Designing a minibinder against a YbhB/YbcL family protein

How does a helical protein grip a surface made mostly of loops? The site on this target, a YbhB/YbcL family Raf kinase inhibitor-like protein from Actinomycetes, presents proline rings, aromatic side chains, exposed backbone and scattered charges. A binder must cover the nonpolar surface while satisfying the polar groups it buries.

Target sequence: MQLHSEAISDGSTIELTYCEPQCGGSNVSPDLTWSGAPEGTKSYAVTCFDPDAPTGSGWWHWIAFDIATAQTSLSAGQGPDAAMRQWRNDYGYVGYGGPCPPPGPAHRYVFTVHALDVEKLDVPDEATSAACRFTLLSHAIDSASFTATFGLDD

The starting binder, with 73 residues: QELTSAQLRYLWNFVWDGVKAARSGDPELREKAKEYLREFLADFSPEVRQFYYDLILRRYPAVRDIFDEVLRE

Modelled complex:
């Protein structure tokens, strides 16, 4: 599989447009385009993960799934589109929450697309974020990612 | 052992306000940061408190004095 964004290049610094409002951002989700899903793919999921947050489990910025196989892209700012289910991010709200690490070292933000072997994930609304991610990953048959950075270390 | 949404918010606010307080010297921000840290640590064992002390200060050493003060309470 391959994944890219017009808004965010692999290895680049993320622009404020895509960052969380606490950091002066507009909280716009980036555009994403993917291809090369294997045979047996029945849906897609997209995540954004910061492994550098000192929580013991990083910071999950975005968890979206139940994306139909006919859809191989997301537009920038495509939030509550009826074509996907979005989970709570670690800020505590549903959908995309952009980068906003405390002033200091820059953090990594890993955007991933997963090809899943089910059309819809069976995750109850009250499940924990860990349970949601476990269920998502248990159905993943291929993945692609890119990594970008953001920091406020002036 | 995953943090709850509330614990994530306390940790986040502690580091943010703690770093800002360390850079500015603002005593009001410092007291806010201490309160967030008290809430974050409230139900943790000494072993878990030490785990987060080491984890947080590796990335954000600027909040050390605030963290140490709360632990002395």

All structures and outcomes here are computed, not measured. Each variant is built from and compared with the working design, the best so far.

1. Q: What does L11R do to complex formation?

A: Complex formation is predicted to be strongly disfavoured. Binder L11, in helix 1, rests against target T55, whereas the arginine variant cannot be reliably placed. A bulky, charged side chain probably suits this nonpolar contact poorly.

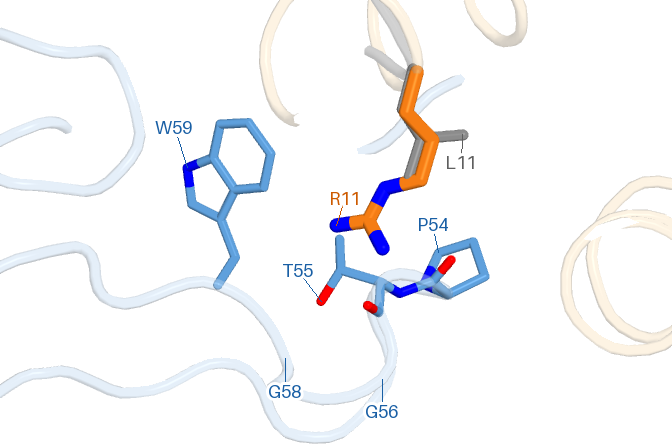
L11R laid onto the earlier pose near target T55 and W59, with the old side chain gray, the new orange and target residues blue. Dashes in these pictures mark polar contacts in a single prediction; the discussion ignores those that don't recur across predictions.

2. Q: In which direction does Y60N push binding?

A: Sharply downward, in the prediction. Binder Y60, in a loop after helix 3, lies against target P54 and P102 and hydrogen-bonds to target H107. Asparagine only grazes the prolines and loses that bond, probably for lack of reach and a flat ring. Binder R23 also loses its salt bridge to target D153.

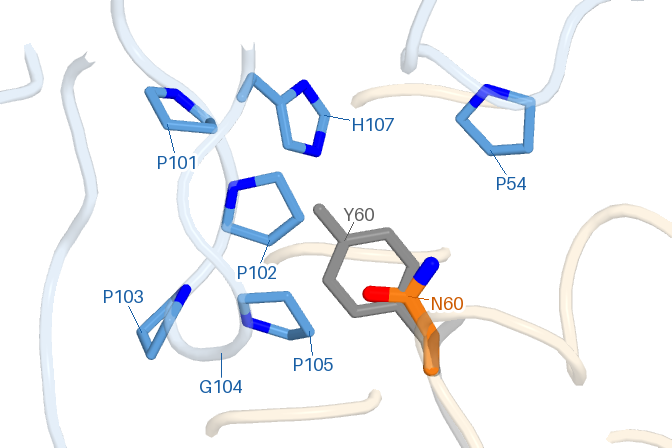
Y60N with target P54, P102 and H107.

3. Q: Is the E2W variant better, worse or the same?

A: Predicted binding is about the same, so E2 stays. This loop residue near the binder's N-terminus forms a salt bridge with target R133 and a hydrogen bond to target A130's backbone. Tryptophan keeps only nonpolar contact with A130, suggesting that those polar links are dispensable.

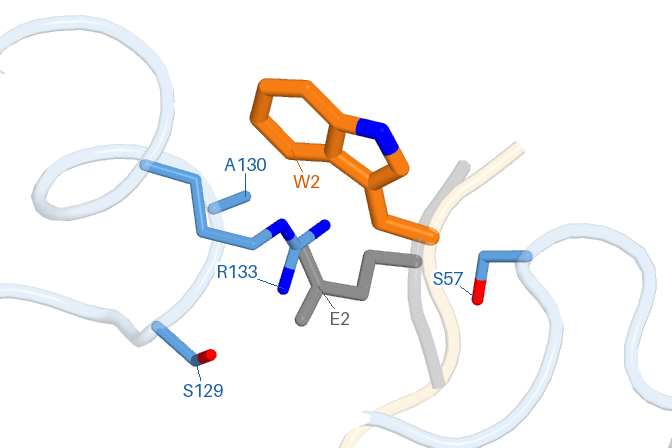
E2W with target A130 and R133.

4. Q: How would you characterise the impact of E2F, L8A, I56V and Y60F on the bound state?

A: The modelled bound state is greatly destabilised, with no dependable placement. Alanine shortens binder L8, which touches target T55, W59 and D90, and phenylalanine lacks the hydroxyl that binder Y60 offers target H107. Either could matter, but the four substitutions cannot be separated.

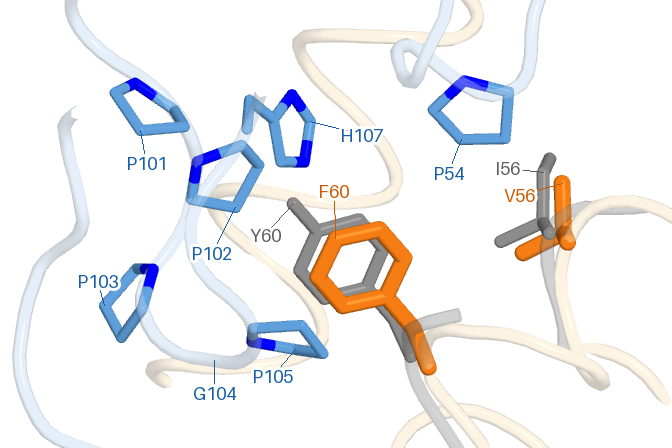
Y60F and I56V with target P54, P102 and H107.

5. Q: Does W16F favour complex formation?

A: It is predicted to disfavour it. Binder W16, in helix 1, covers target C23, C100 to P103 and L152, and hydrogen-bonds to the C100 backbone. Phenylalanine touches the same residues but has no ring NH to donate. Binder W12 takes up a bond to C100 while leaving target P102, and the binder's salt bridge to target D153 goes. Tryptophan's combination of breadth and a donor seems valuable.

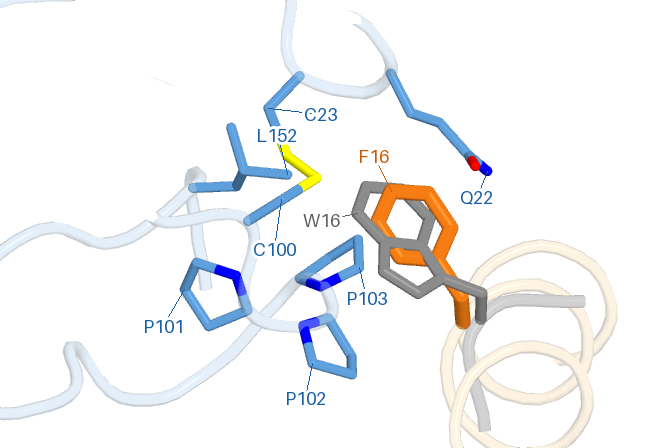
W16F with target C23, C100 to P103 and L152.

6. Q: Which way does W12Y move binding?

A: Upward, by prediction, and this becomes the working design. Binder W12, in helix 1, touches target W59, Y91, C100 and P102 and hydrogen-bonds to target Q22. Tyrosine gives up the Q22 bond and the P102 contact, keeps its aromatic neighbours, and bonds to the C100 backbone. A slimmer ring tipped with a hydroxyl may fit this spot better.

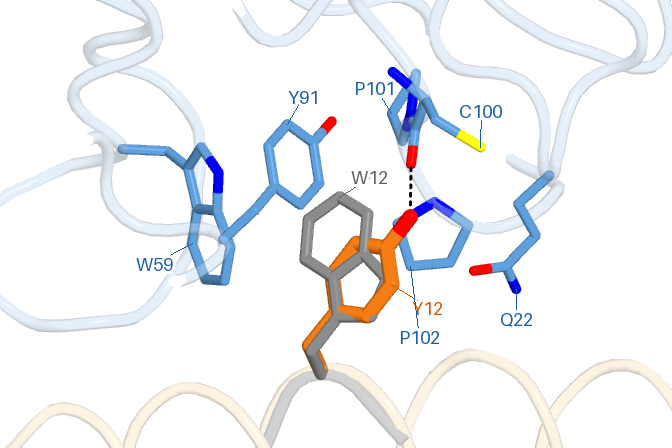
W12Y with target Q22, W59, Y91 and C100.

7. Q: Can you tell me how the V15H, W16F, G18A and I56S variant compares?

A: It is predicted to bind far worse, and its position is unresolved. Polar side chains replace binder V15 and I56, which lie against target P102 and P54 respectively, while binder G18 has no lasting contact. W16F is unfavourable alone in variant 5, but its share here is unknown.

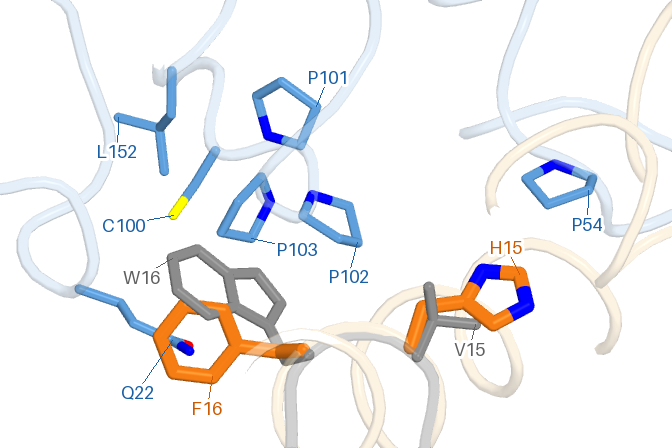
W16F and V15H laid onto the earlier pose near target C100 and P102.

8. Q: What happens to the bound state with V48E, Y53R, I56V and L57V?

A: It is predicted to be stabilised, and all four join Y12 in the working design. All lie in binder helix 3, where only position 56 steadily touches the target, at P54, both before and after. Binder R59 gains contact with target P54 and binder Y60 with target P105, while binder Y52 loses its hydrogen bond and close contact with target T55. The helix may settle differently, but no single substitution can take the credit.

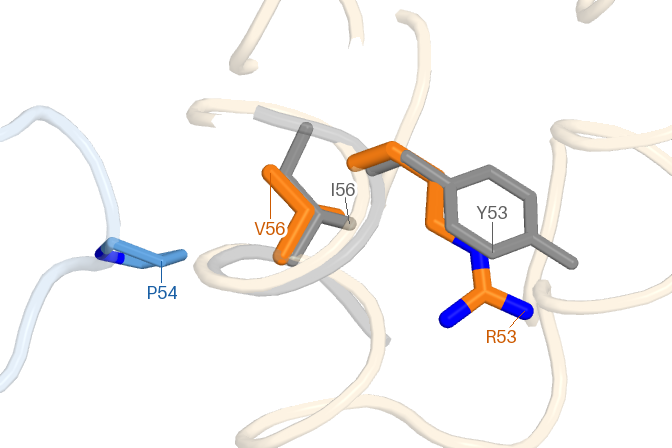
I56V and Y53R with target P54.

9. Q: What is the outcome of Y52H for complex formation?

A: It is predicted to be essentially unaffected, and Y52 stays. In helix 3, this binder tyrosine now only brushes target T55, as does histidine, so there is apparently little to lose.

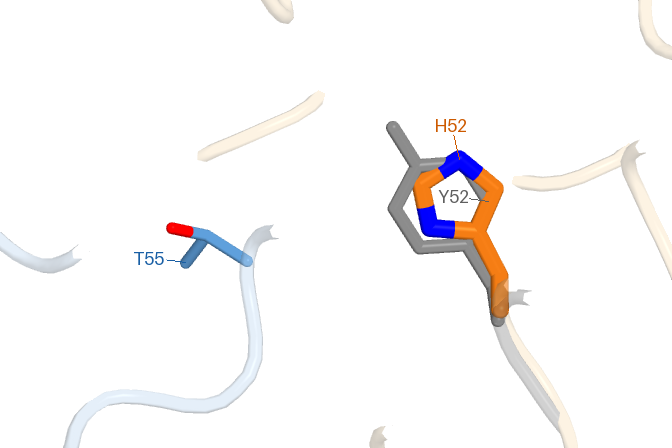
Y52H with target T55.

10. Q: In which direction does Y10N push binding?

A: Nowhere much; predicted binding stays put, as does the working design. Neither side chain at this position in binder helix 1 steadily touches the target, which probably explains why the ring can go.

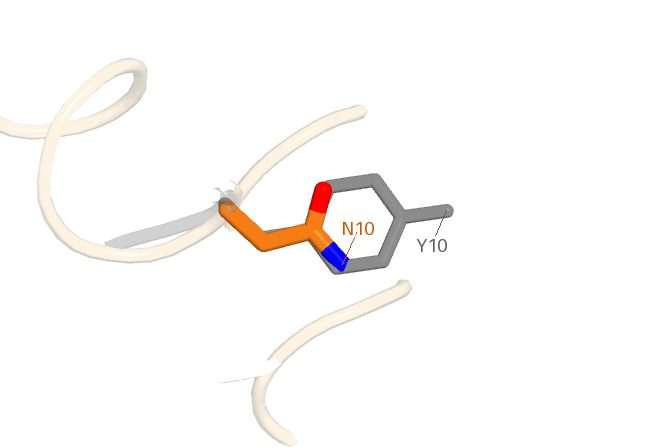
Y10N, with no target residue close enough to draw.

11. Q: Is the Q1E, R9S, V15A and Y52F variant better, worse or the same?

A: About the same in predicted binding, and it is not kept. Binder Q1 and R9 lose faint contacts with target S57 and Y91 respectively, and position 52 remains marginal. Alanine at 15 withdraws from target P102, and binder R59 and Y60 leave target P105, while binder R23 gains target P103. These contacts look minor, although gains and losses could cancel.

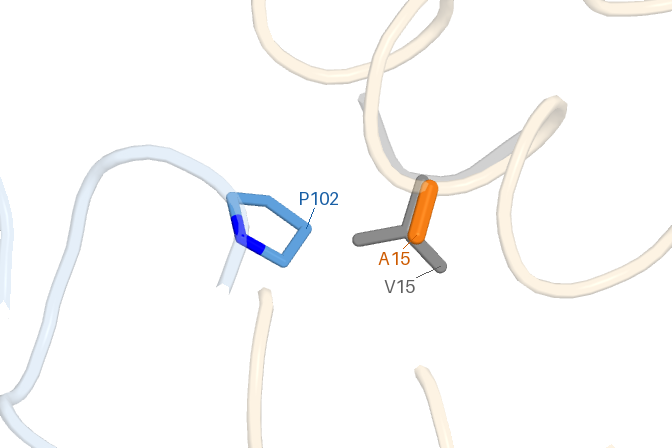
V15A with target P102.

12. Q: How do E2D, L3F, Y12L and V15I affect the bound state?

A: They are predicted to destabilise it severely, leaving no trustworthy arrangement. Leucine removes the ring that binder Y12 sets against target W59 and Y91, along with its hydroxyl. That is a plausible cause, but the binder also has a shorter acid for reaching target R133 and more bulk beside target T55 and P102.

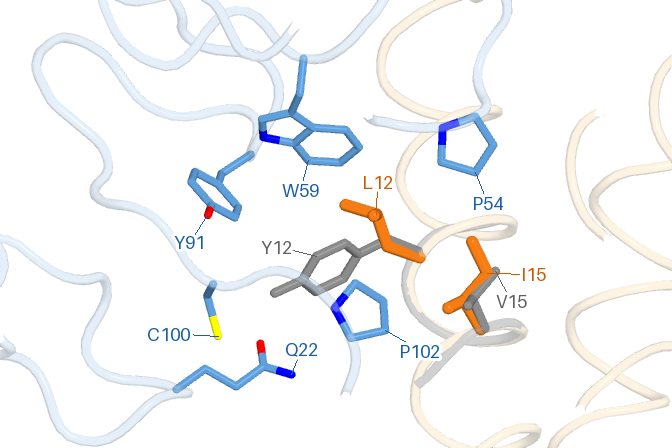
Y12L and V15I laid onto the earlier pose near target W59, Y91, C100 and P102.

13. Q: What do you expect of complex formation with L3N, R23F, Y52I and R59H?

A: It is predicted to be heavily disfavoured, with no reliable docking. Binder R59, in helix 3, forms a salt bridge with target D52 and a hydrogen bond to target A106's backbone; histidine is shorter and usually neutral. Binder L3, against target T55, also turns polar. Binder R23 and Y52 have only glancing contacts, yet blame cannot be assigned.

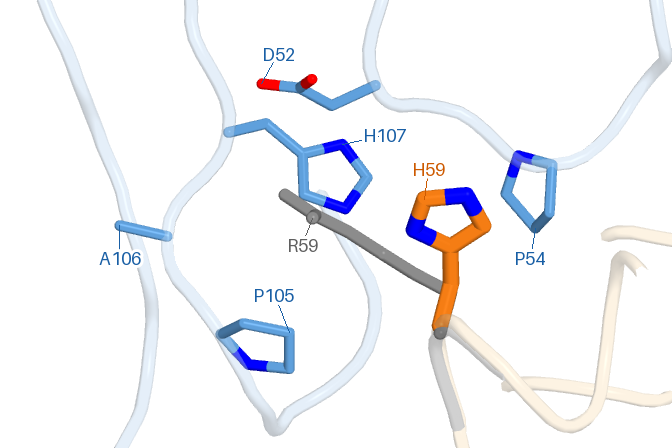
R59H laid onto the earlier pose near target D52, P54 and A106.

14. Q: Which way does E35G send binding?

A: Neither way appreciably, as computed, so E35 remains. It sits in binder helix 2 with no steady target contact, and glycine makes none either. Glycine tends to weaken helices, but no cost shows in this prediction.

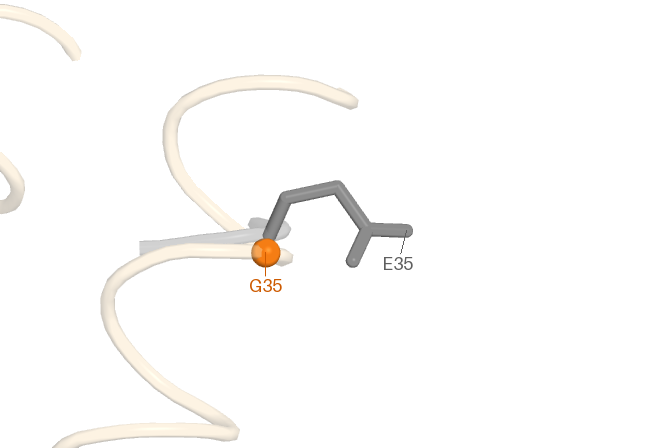
E35G, with no target residue nearby to draw.

15. Q: How does the L8Y, Y12F, V19L and Y52L variant rank?

A: Far worse in predicted binding, with its placement uncertain. Phenylalanine at binder position 12 cannot hydrogen-bond through its side chain to target C100. Larger residues at binder positions 8 and 19 may crowd target W59 and P103 respectively. These possibilities, and any effect of Y52L, remain entangled.

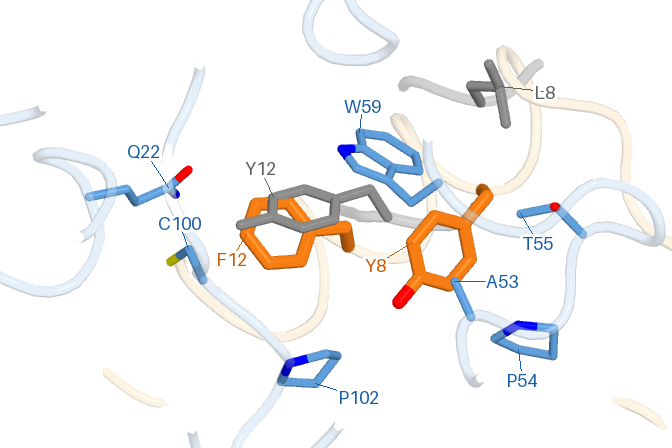
Y12F and L8Y with target T55, W59 and C100.

16. Q: How would you characterise the impact of V15L on the bound state?

A: The modelled bound state is about as stable as before, and V15 stays. Leucine keeps valine's contact with target P102 and also reaches target P54, while binder R23 gains target P103. The contacts do not explain why this brings no clear benefit.

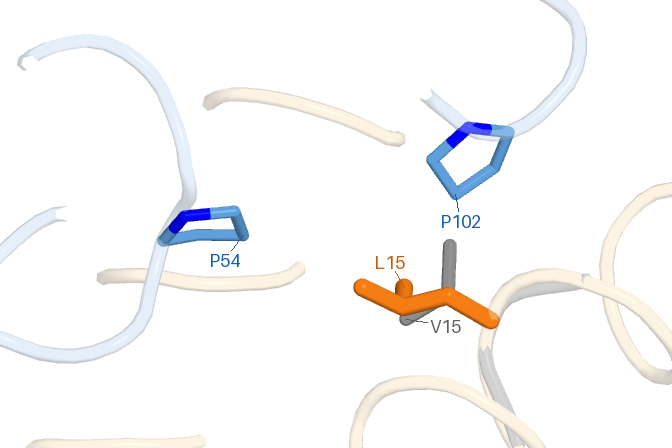
V15L with target P54 and P102.

The best design overall is variant 8, carrying W12Y, V48E, Y53R, I56V and L57V. It has a confidently modelled interface and is predicted to bind better than the start.

Final sequence: QELTSAQLRYLYNFVWDGVKAARSGDPELREKAKEYLREFLADFSPEERQFYRDLVVRRYPAVRDIFDEVLRE

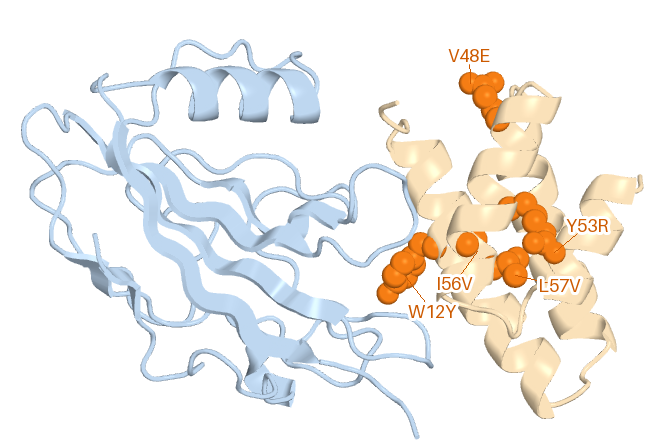
The final complex, with the target pale blue, the binder pale orange and side chains that differ from the start as orange spheres.

What does this target want from a binder? The predictions favour aromatic side chains that also form hydrogen bonds: tyrosine at 12 and tryptophan at 16, both bonding to target C100's backbone, and tyrosine at 60, between target prolines and bonding to target H107. They favour leucine at binder position 11 against target T55.

The best model also sets binder L3, L8 and L55 against target T55, binder V56 against target P54, binder V19 against target P103, and binder R59 against target D52, though no variant isolates their contributions. Binder positions 2, 10, 15, 35 and 52 look more forgiving. The predictions argue against arginine at 11, losing the ring donor at 16, and shrinking 60 to a small polar residue.